The target is PqqA binding protein.

Target sequence: MTADAPVISGSSVVKLARGVRLHEDPVRGQTVLLAPERAMAVDDIAVAIVQALDGERNLDRIAADFAEKFDAPVEEIAEDVRTFVQELSVRRMLEIVQ

Starting nanobody, numbered sequentially along the chain: QVQLQESGGGLVQPGGSLRLSCAASGFTISDYAMSWVRQAPGEGREWVSSIRRSGGTRYYADSVKGRFTIARDNVKNTLYLLMDSLKSDDTAVYYCARHDPFFPDGSWGQGTQVTVSS

The predicted pose of the binder on its target:
Amino acid sequence: MTADAPVISGSSVVKLARGVRLHEDPVRGQTVLLAPERAMAVDDIAVAIVQALDGERNLDRIAADFAEKFDAPVEEIAEDVRTFVQELSVRRMLEIVQ
Amino acid sequence: QVQLQESGGGLVQPGGSLRLSCAASGFTISDYAMSWVRQAPGEGREWVSSIRRSGGTRYYADSVKGRFTIARDNVKNTLYLLMDSLKSDDTAVYYCARHDPFFPDGSWGQGTQVTVSS
């Protein structure tokens, strides 16, 4: 009954929503993505994805850059990126630019 | 309750190999992203490798790429790190970690010591 989140595709361009940021907890050794009313724990790959969401590159370009950085198959990286960004969209943690 | 137990560390000469194991209980490892991280004395935590739940995509830090292999055995509920061509810079306590997207106190084992010295 809630409106569905926008479908995220390789052509989508996104950035973090206002007030959403990464926060490192050095005591517990974990990173969280903080929003005004929620938090989400993120692993090192998710941190890399969040840091790449610049509102300029689409997700396919981000995946291509990551394929070079991580020396991994671009198709698998693209699916990981799209899936994670879809989760952020569902949680209202990003702004869709395109 | 969630538990992770690392094993397989030891003393090895440069160029040697080790296989680390992380036995998981209290959860099914195929439902989560899993990682290996390491910590050398006096250093902060360094991410080493991750395996994602979506088809098992594997990621490696530049410092270990081509030498280490992360693997998961869903039947034994065990995560592995196969380490080849070990170097003195690889000396550290190695931990496995489960990643949970909601408020996890990231579950860590007690670690297993890897010492590479000639």

All structures and binding outcomes here were computed rather than measured.

## Variant 1: S50N/F102E

Relative to the starting design, S50N/F102E was predicted to strongly favor complex formation. In CDR2, Ser50 had only grazed target Ile45, whereas Asn50 rested against it and hydrogen-bonded to target Asp43. In CDR3, Glu102 turned Phe102's contact with target Arg91 into a salt bridge. Either gain may have outweighed the loss of binder Arg45's salt bridge to target Asp44. This variant became the parent, the base for further edits.

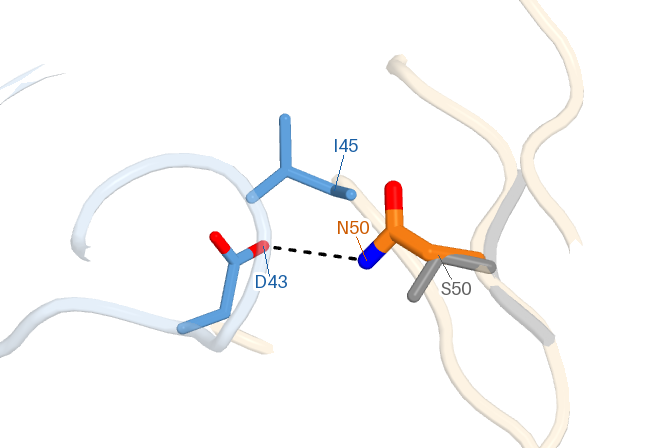
S50N beside target Asp43 and Ile45, with the old side chain gray, the new one orange and target residues blue. Each close-up shows one of several predicted models, with close polar atoms joined by dashes; the text counts only contacts that most of the models share.

## Variant 2: T57A/D105E

The binder carrying T57A/D105E roughly matched the parent in predicted binding and was not kept. Ala57 in CDR2 lost threonine's hydrogen bonds to target Asp80 and the Glu76 backbone, while Glu105 in CDR3 preserved a salt bridge to target Arg28. A new salt bridge from binder Arg52 to Asp80 may have compensated.

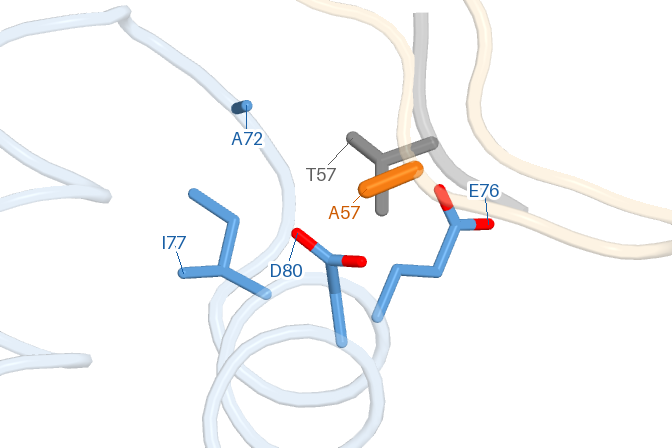
T57A beside target Glu76 and Asp80.

## Variant 3: N50S/T57Y

There was reason to expect much weaker binding from N50S/T57Y. The edits replaced side chains that had hydrogen-bonded to target Asp43, Glu76 and Asp80, and no reliable complex emerged. Tyrosine may have been too bulky for threonine's place, but its effect was not isolated.

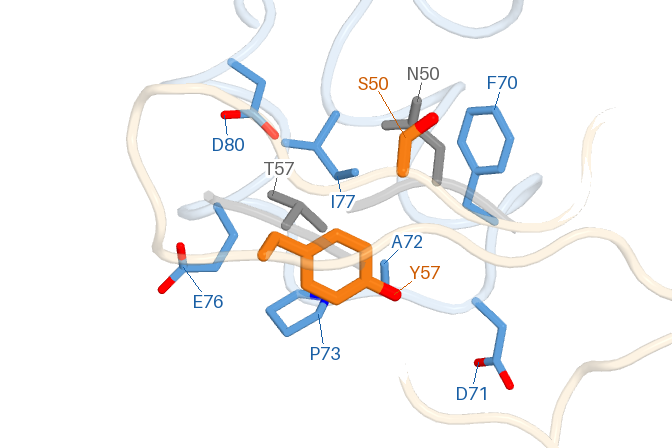
T57Y and N50S, with target Phe70, Glu76, Ile77 and Asp80.

## Variant 4: R52S/H99F/P101G

The modelled interface after R52S/H99F/P101G was plausibly far less stable. In the parent, Arg52 had formed a salt bridge with target Asp43, while His99 and Pro101 in CDR3 had hydrogen-bonded to the backbone of target Ala41. Serine lacks the charge and phenylalanine the polar ring, but the variant could not be placed with confidence and no single edit could be blamed.

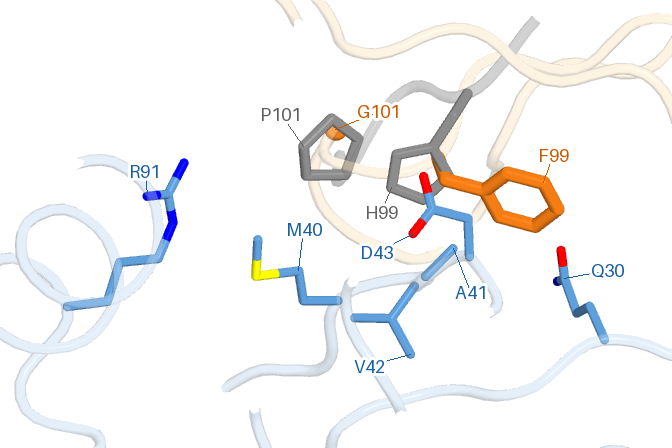
H99F and P101G near target Met40, Ala41, Val42 and Asp43.

## Variant 5: P101G

Predicted binding after P101G alone was much weaker. Pro101 had lain against target Met40 and made a backbone hydrogen bond with Ala41 on the same strand. Glycine can still make that bond, so the lack of a dependable pose may have reflected lost ring contact or a more flexible loop in this parent.

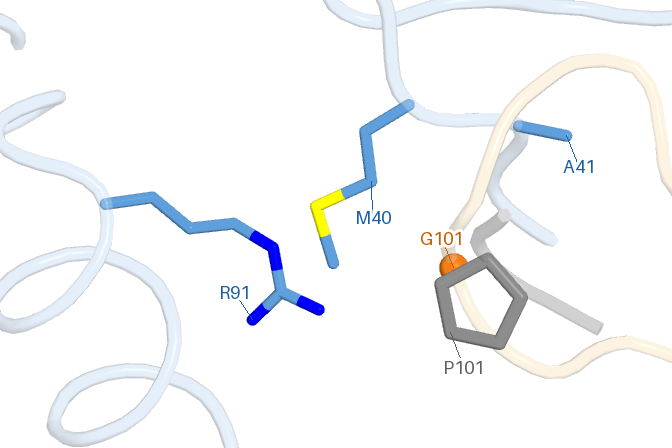
P101G near target Met40, Ala41 and Arg91.

## Variant 6: Y59S/D105Y

Relative to the parent, Y59S/D105Y was predicted to strongly disfavor complex formation. Tyr59 in CDR2 had covered target Ile45, Phe70 and Ile77 while hydrogen-bonding to Asp80, a double role for which serine is probably too small. Tyr105 also gave up the charge that had paired with target Arg28. No trustworthy structure showed which loss mattered more.

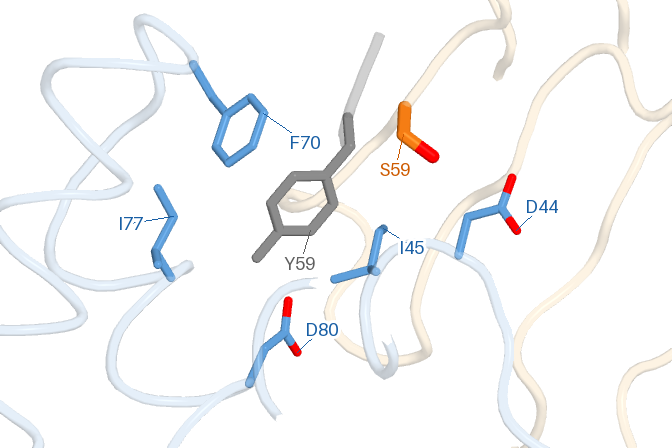
Y59S among target Ile45, Phe70, Ile77 and Asp80.

## Variant 7: N50S/P101G

With N50S/P101G, the binder underperformed the parent in predicted binding. Ser50 and Gly101 kept the hydrogen bonds to target Asp43 and Ala41 but lost contact with Ile45 and Met40, a likely cost. Binder His99 moved its hydrogen bond to the backbone of target Val42. The decline was milder than with P101G alone, suggesting that Ser50 helped accommodate the glycine.

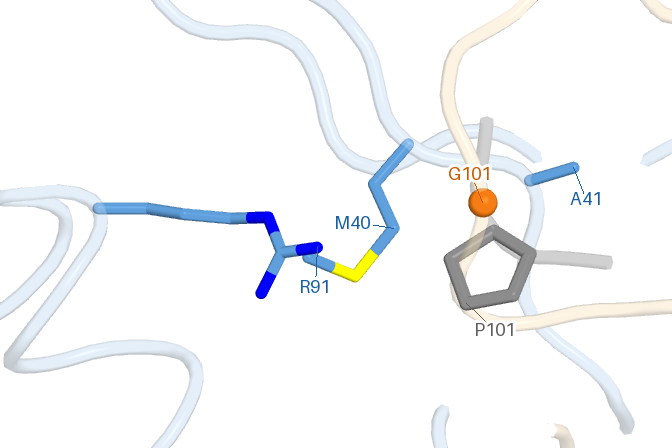
P101G with target Met40, Ala41 and Arg91.

## Variant 8: N50S/S54G/P101G

N50S/S54G/P101G was expected to weaken binding. Ser50 and Gly101 again kept their hydrogen bonds while giving up contact with target Ile45 and Met40, and binder Glu102 lost its salt bridge to target Arg91. Position 54 in CDR2 made no lasting target contact as either serine or glycine.

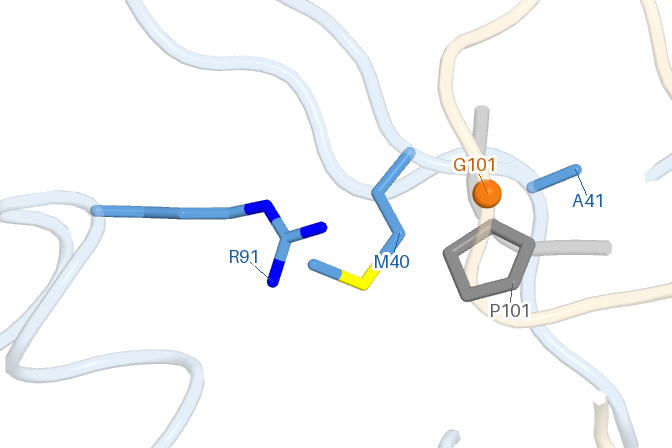
The P101G site and target Met40, Ala41 and Arg91.

## Variant 9: S54G

After S54G alone, the modelled interface was plausibly more stable, and this variant became the parent. Neither residue engaged the target consistently, so contacts did not explain the gain. Glycine may have let CDR2 adopt a more favorable backbone shape.

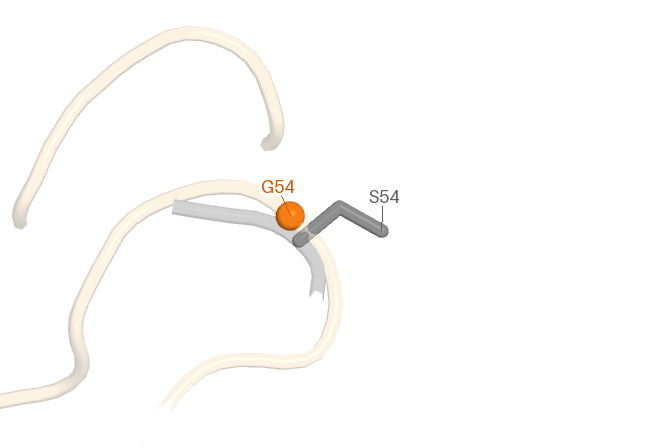
S54G, with no target residue close enough to draw.

## Variant 10: N50L/R58G/P104I

Computed binding after N50L/R58G/P104I was much weaker. Leu50 touched target Asp43 and Ile45 but could not supply asparagine's hydrogen bond, leaving a nonpolar group against a carboxylate. Gly58 lost a marginal contact with target Ala72. Ile104 reached target Val32 and made a backbone hydrogen bond to Gln30, apparently too little compensation, as binder Thr57 and His99 also lost their bonds to target Asp80 and Ala41.

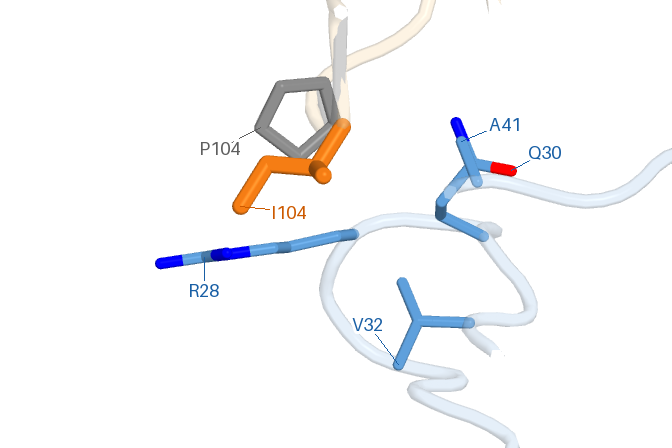
P104I near target Gln30, Val32 and Ala41.

## Variant 11: R53Q/Y59R/P104R

Against the parent, R53Q/Y59R/P104R was predicted to disfavor the complex heavily. Gln53 removed the CDR2 charge that had paired with target Glu87, and Arg59 put a charge where tyrosine had met target Ile45, Phe70 and Ile77. Pro104 had made only glancing contacts. The CDR2 edits seemed the likelier causes, though there was no credible pose to check.

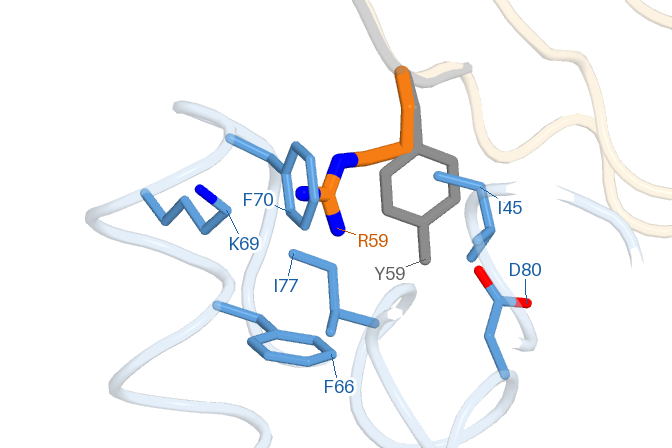
Y59R laid onto the parent's pose, near target Ile45, Phe70, Ile77 and Asp80.

## Variant 12: D105A

The D105A binder about equalled the parent in predicted binding and was not carried forward. In this parent Asp105 only brushed target Gln30, and Ala105 stayed similarly peripheral to Arg28 and Gln30. The acidic side chain therefore appeared dispensable.

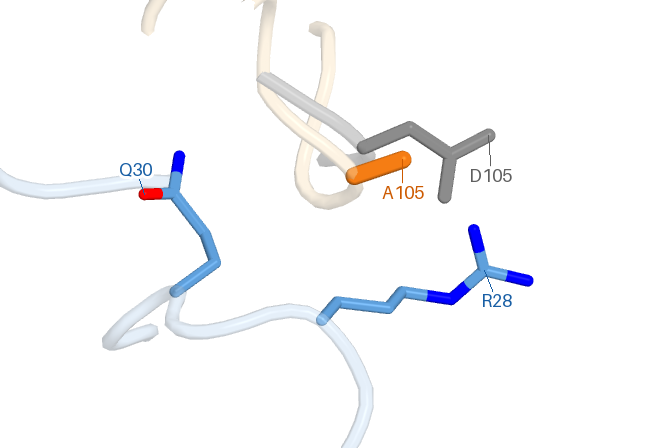
D105A beside target Arg28 and Gln30.

## Variant 13: P101L/P104R

There was reason to expect weaker binding from P101L/P104R. Leu101 still met target Met40 but lost the backbone hydrogen bond to Ala41, and binder His99 lost its hold on target Ala41 and Val42. Arg104, like proline, only skimmed the target. A looser fit of CDR3 along the strand may have caused the decline.

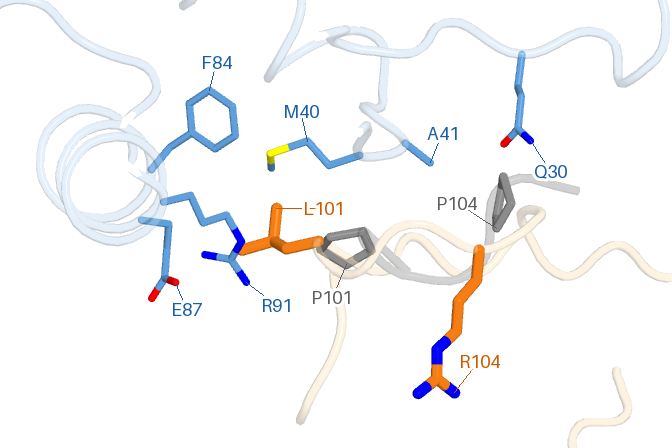
P101L and P104R near target Gln30, Met40 and Ala41.

## Variant 14: R58I/P101W

The modelled interface after R58I/P101W was plausibly much less stable. Binder position 58 remained in faint contact with target Ala72. Trp101 reached target Phe84 as well as Met40 but, like leucine, lost the backbone bond to Ala41. Bulk here may have displaced the loop, although this edit was not tested alone.

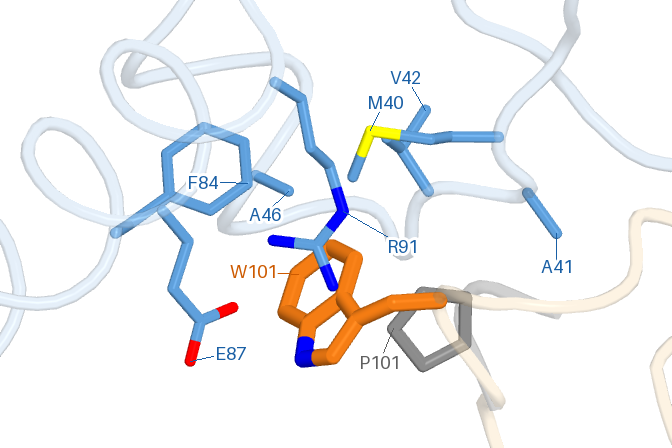
P101W among target Met40, Ala41 and Phe84.

## Variant 15: N50S/P101G/E102F

Predicted binding after N50S/P101G/E102F was stronger, making this variant the parent. The pose shifted. Where Glu102 had paired with target Arg91, Phe102 settled among the target's helical residues Ala46, Asp80, Thr83 and Phe84 and formed a backbone hydrogen bond with Asp43. Binder Phe103 gained contact with target Met40 and Val42. Ser50 and Gly101 made only light contact, and binder Arg53 lost its salt bridge to target Glu87.

Variant 8 differed only in having Glu102, so phenylalanine made the difference in this background. Glycine's flexibility, costly earlier, probably let the ring reach this largely nonpolar site.

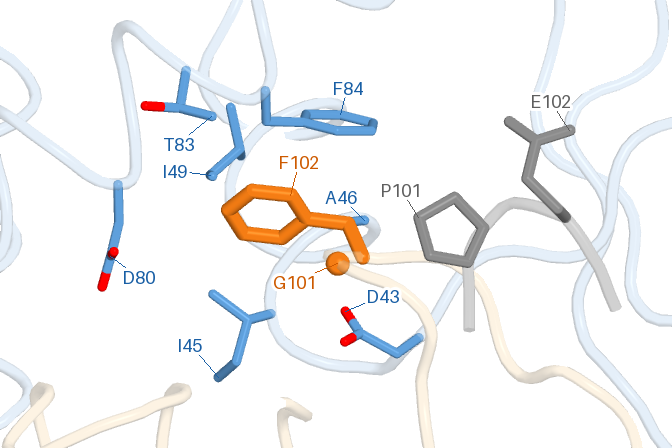
E102F and P101G, with the old binder laid onto the new pose, near target Asp43, Ala46, Asp80, Thr83 and Phe84.

## Variant 16: P104R

Relative to the new parent, P104R was predicted to disfavor complex formation. Pro104 had come to lie along target Ala41, Val42 and Asp43. Arg104 gained a salt bridge to target Asp44 and a backbone bond to Ala41, but lost the close fit against Ala41 and Val42, while binder Phe103 lost contact with target Glu87. The polar gains apparently did not repay the lost packing.

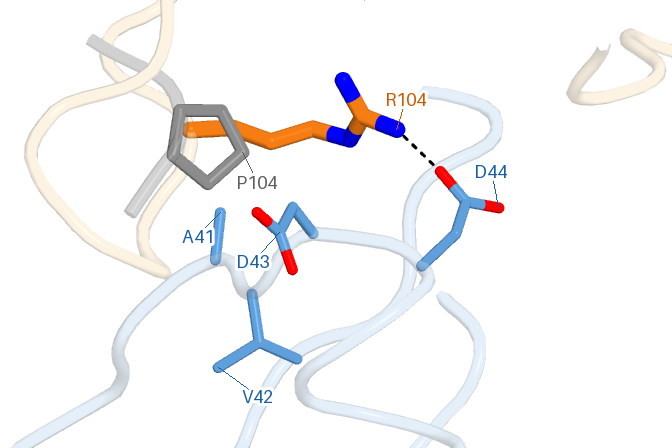
P104R beside target Ala41, Val42, Asp43 and Asp44.

## Variant 17: F102K

The binder carrying F102K fell far short of the parent in predicted binding. Lys102 only grazed target Ala41, giving up the backbone bond to Asp43 and the ring's contacts around Ala46 and Phe84. A flexible, charged side chain seemed poorly suited to that site, even with target Asp80 nearby.

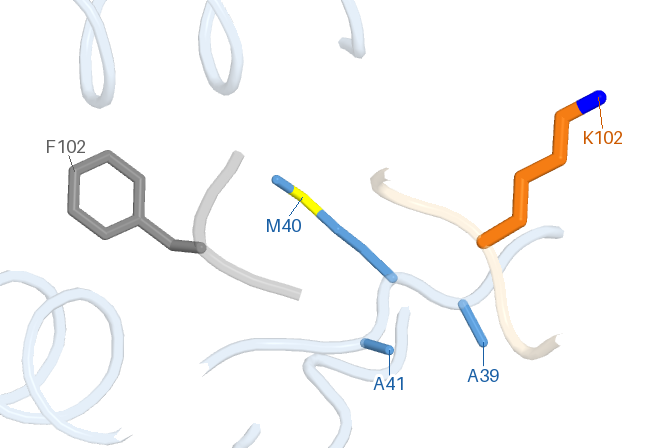
F102K, with the old binder laid onto the new pose, near target Ala39, Met40 and Ala41.

## What the predictions favor

Variant 15 was the best design, with much stronger predicted binding than the start. Because positions 50 and 102 had reverted, its net edits were just S54G/P101G.

Final sequence: QVQLQESGGGLVQPGGSLRLSCAASGFTISDYAMSWVRQAPGEGREWVSSIRRGGGTRYYADSVKGRFTIARDNVKNTLYLLMDSLKSDDTAVYYCARHDGFFPDGSWGQGTQVTVSS

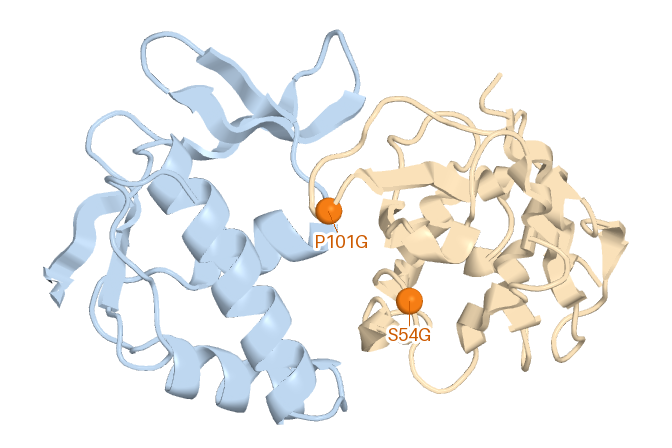
The final complex, with the target pale blue, the binder pale orange and the S54G/P101G sites as orange spheres.

The predictions favored aromatic side chains on the target's nonpolar surfaces. Binder Tyr59 and framework Trp47 covered target Ile45 and Phe70. In CDR3, Phe102 sat by target Ala46 and Phe84, Phe103 by Met40 and Val42, and Pro104 along Ala41 to Asp43. Single edits supported Phe102 and Pro104, whereas Tyr59 was changed only in combination and Trp47 and Phe103 never.

Polar partners met the target's charges: binder Arg52 and His99 at Asp43, Thr57 at Glu76 and Asp80, and Asp62 at Lys69. Thr57 appeared replaceable in an earlier parent, as did Asp105. Glycine was favored at binder position 54, but at 101 only in the design that also carried Ser50 and Phe102.

The predictions argued against charge at 102 in the final pose and arginine at 104 and, less directly, against bulk at 57 or 101, leucine at 50, and replacing Arg52, Tyr59 or His99. Above all, they favored choosing positions 101 and 102 together, since the value of each appeared to depend on its neighbor.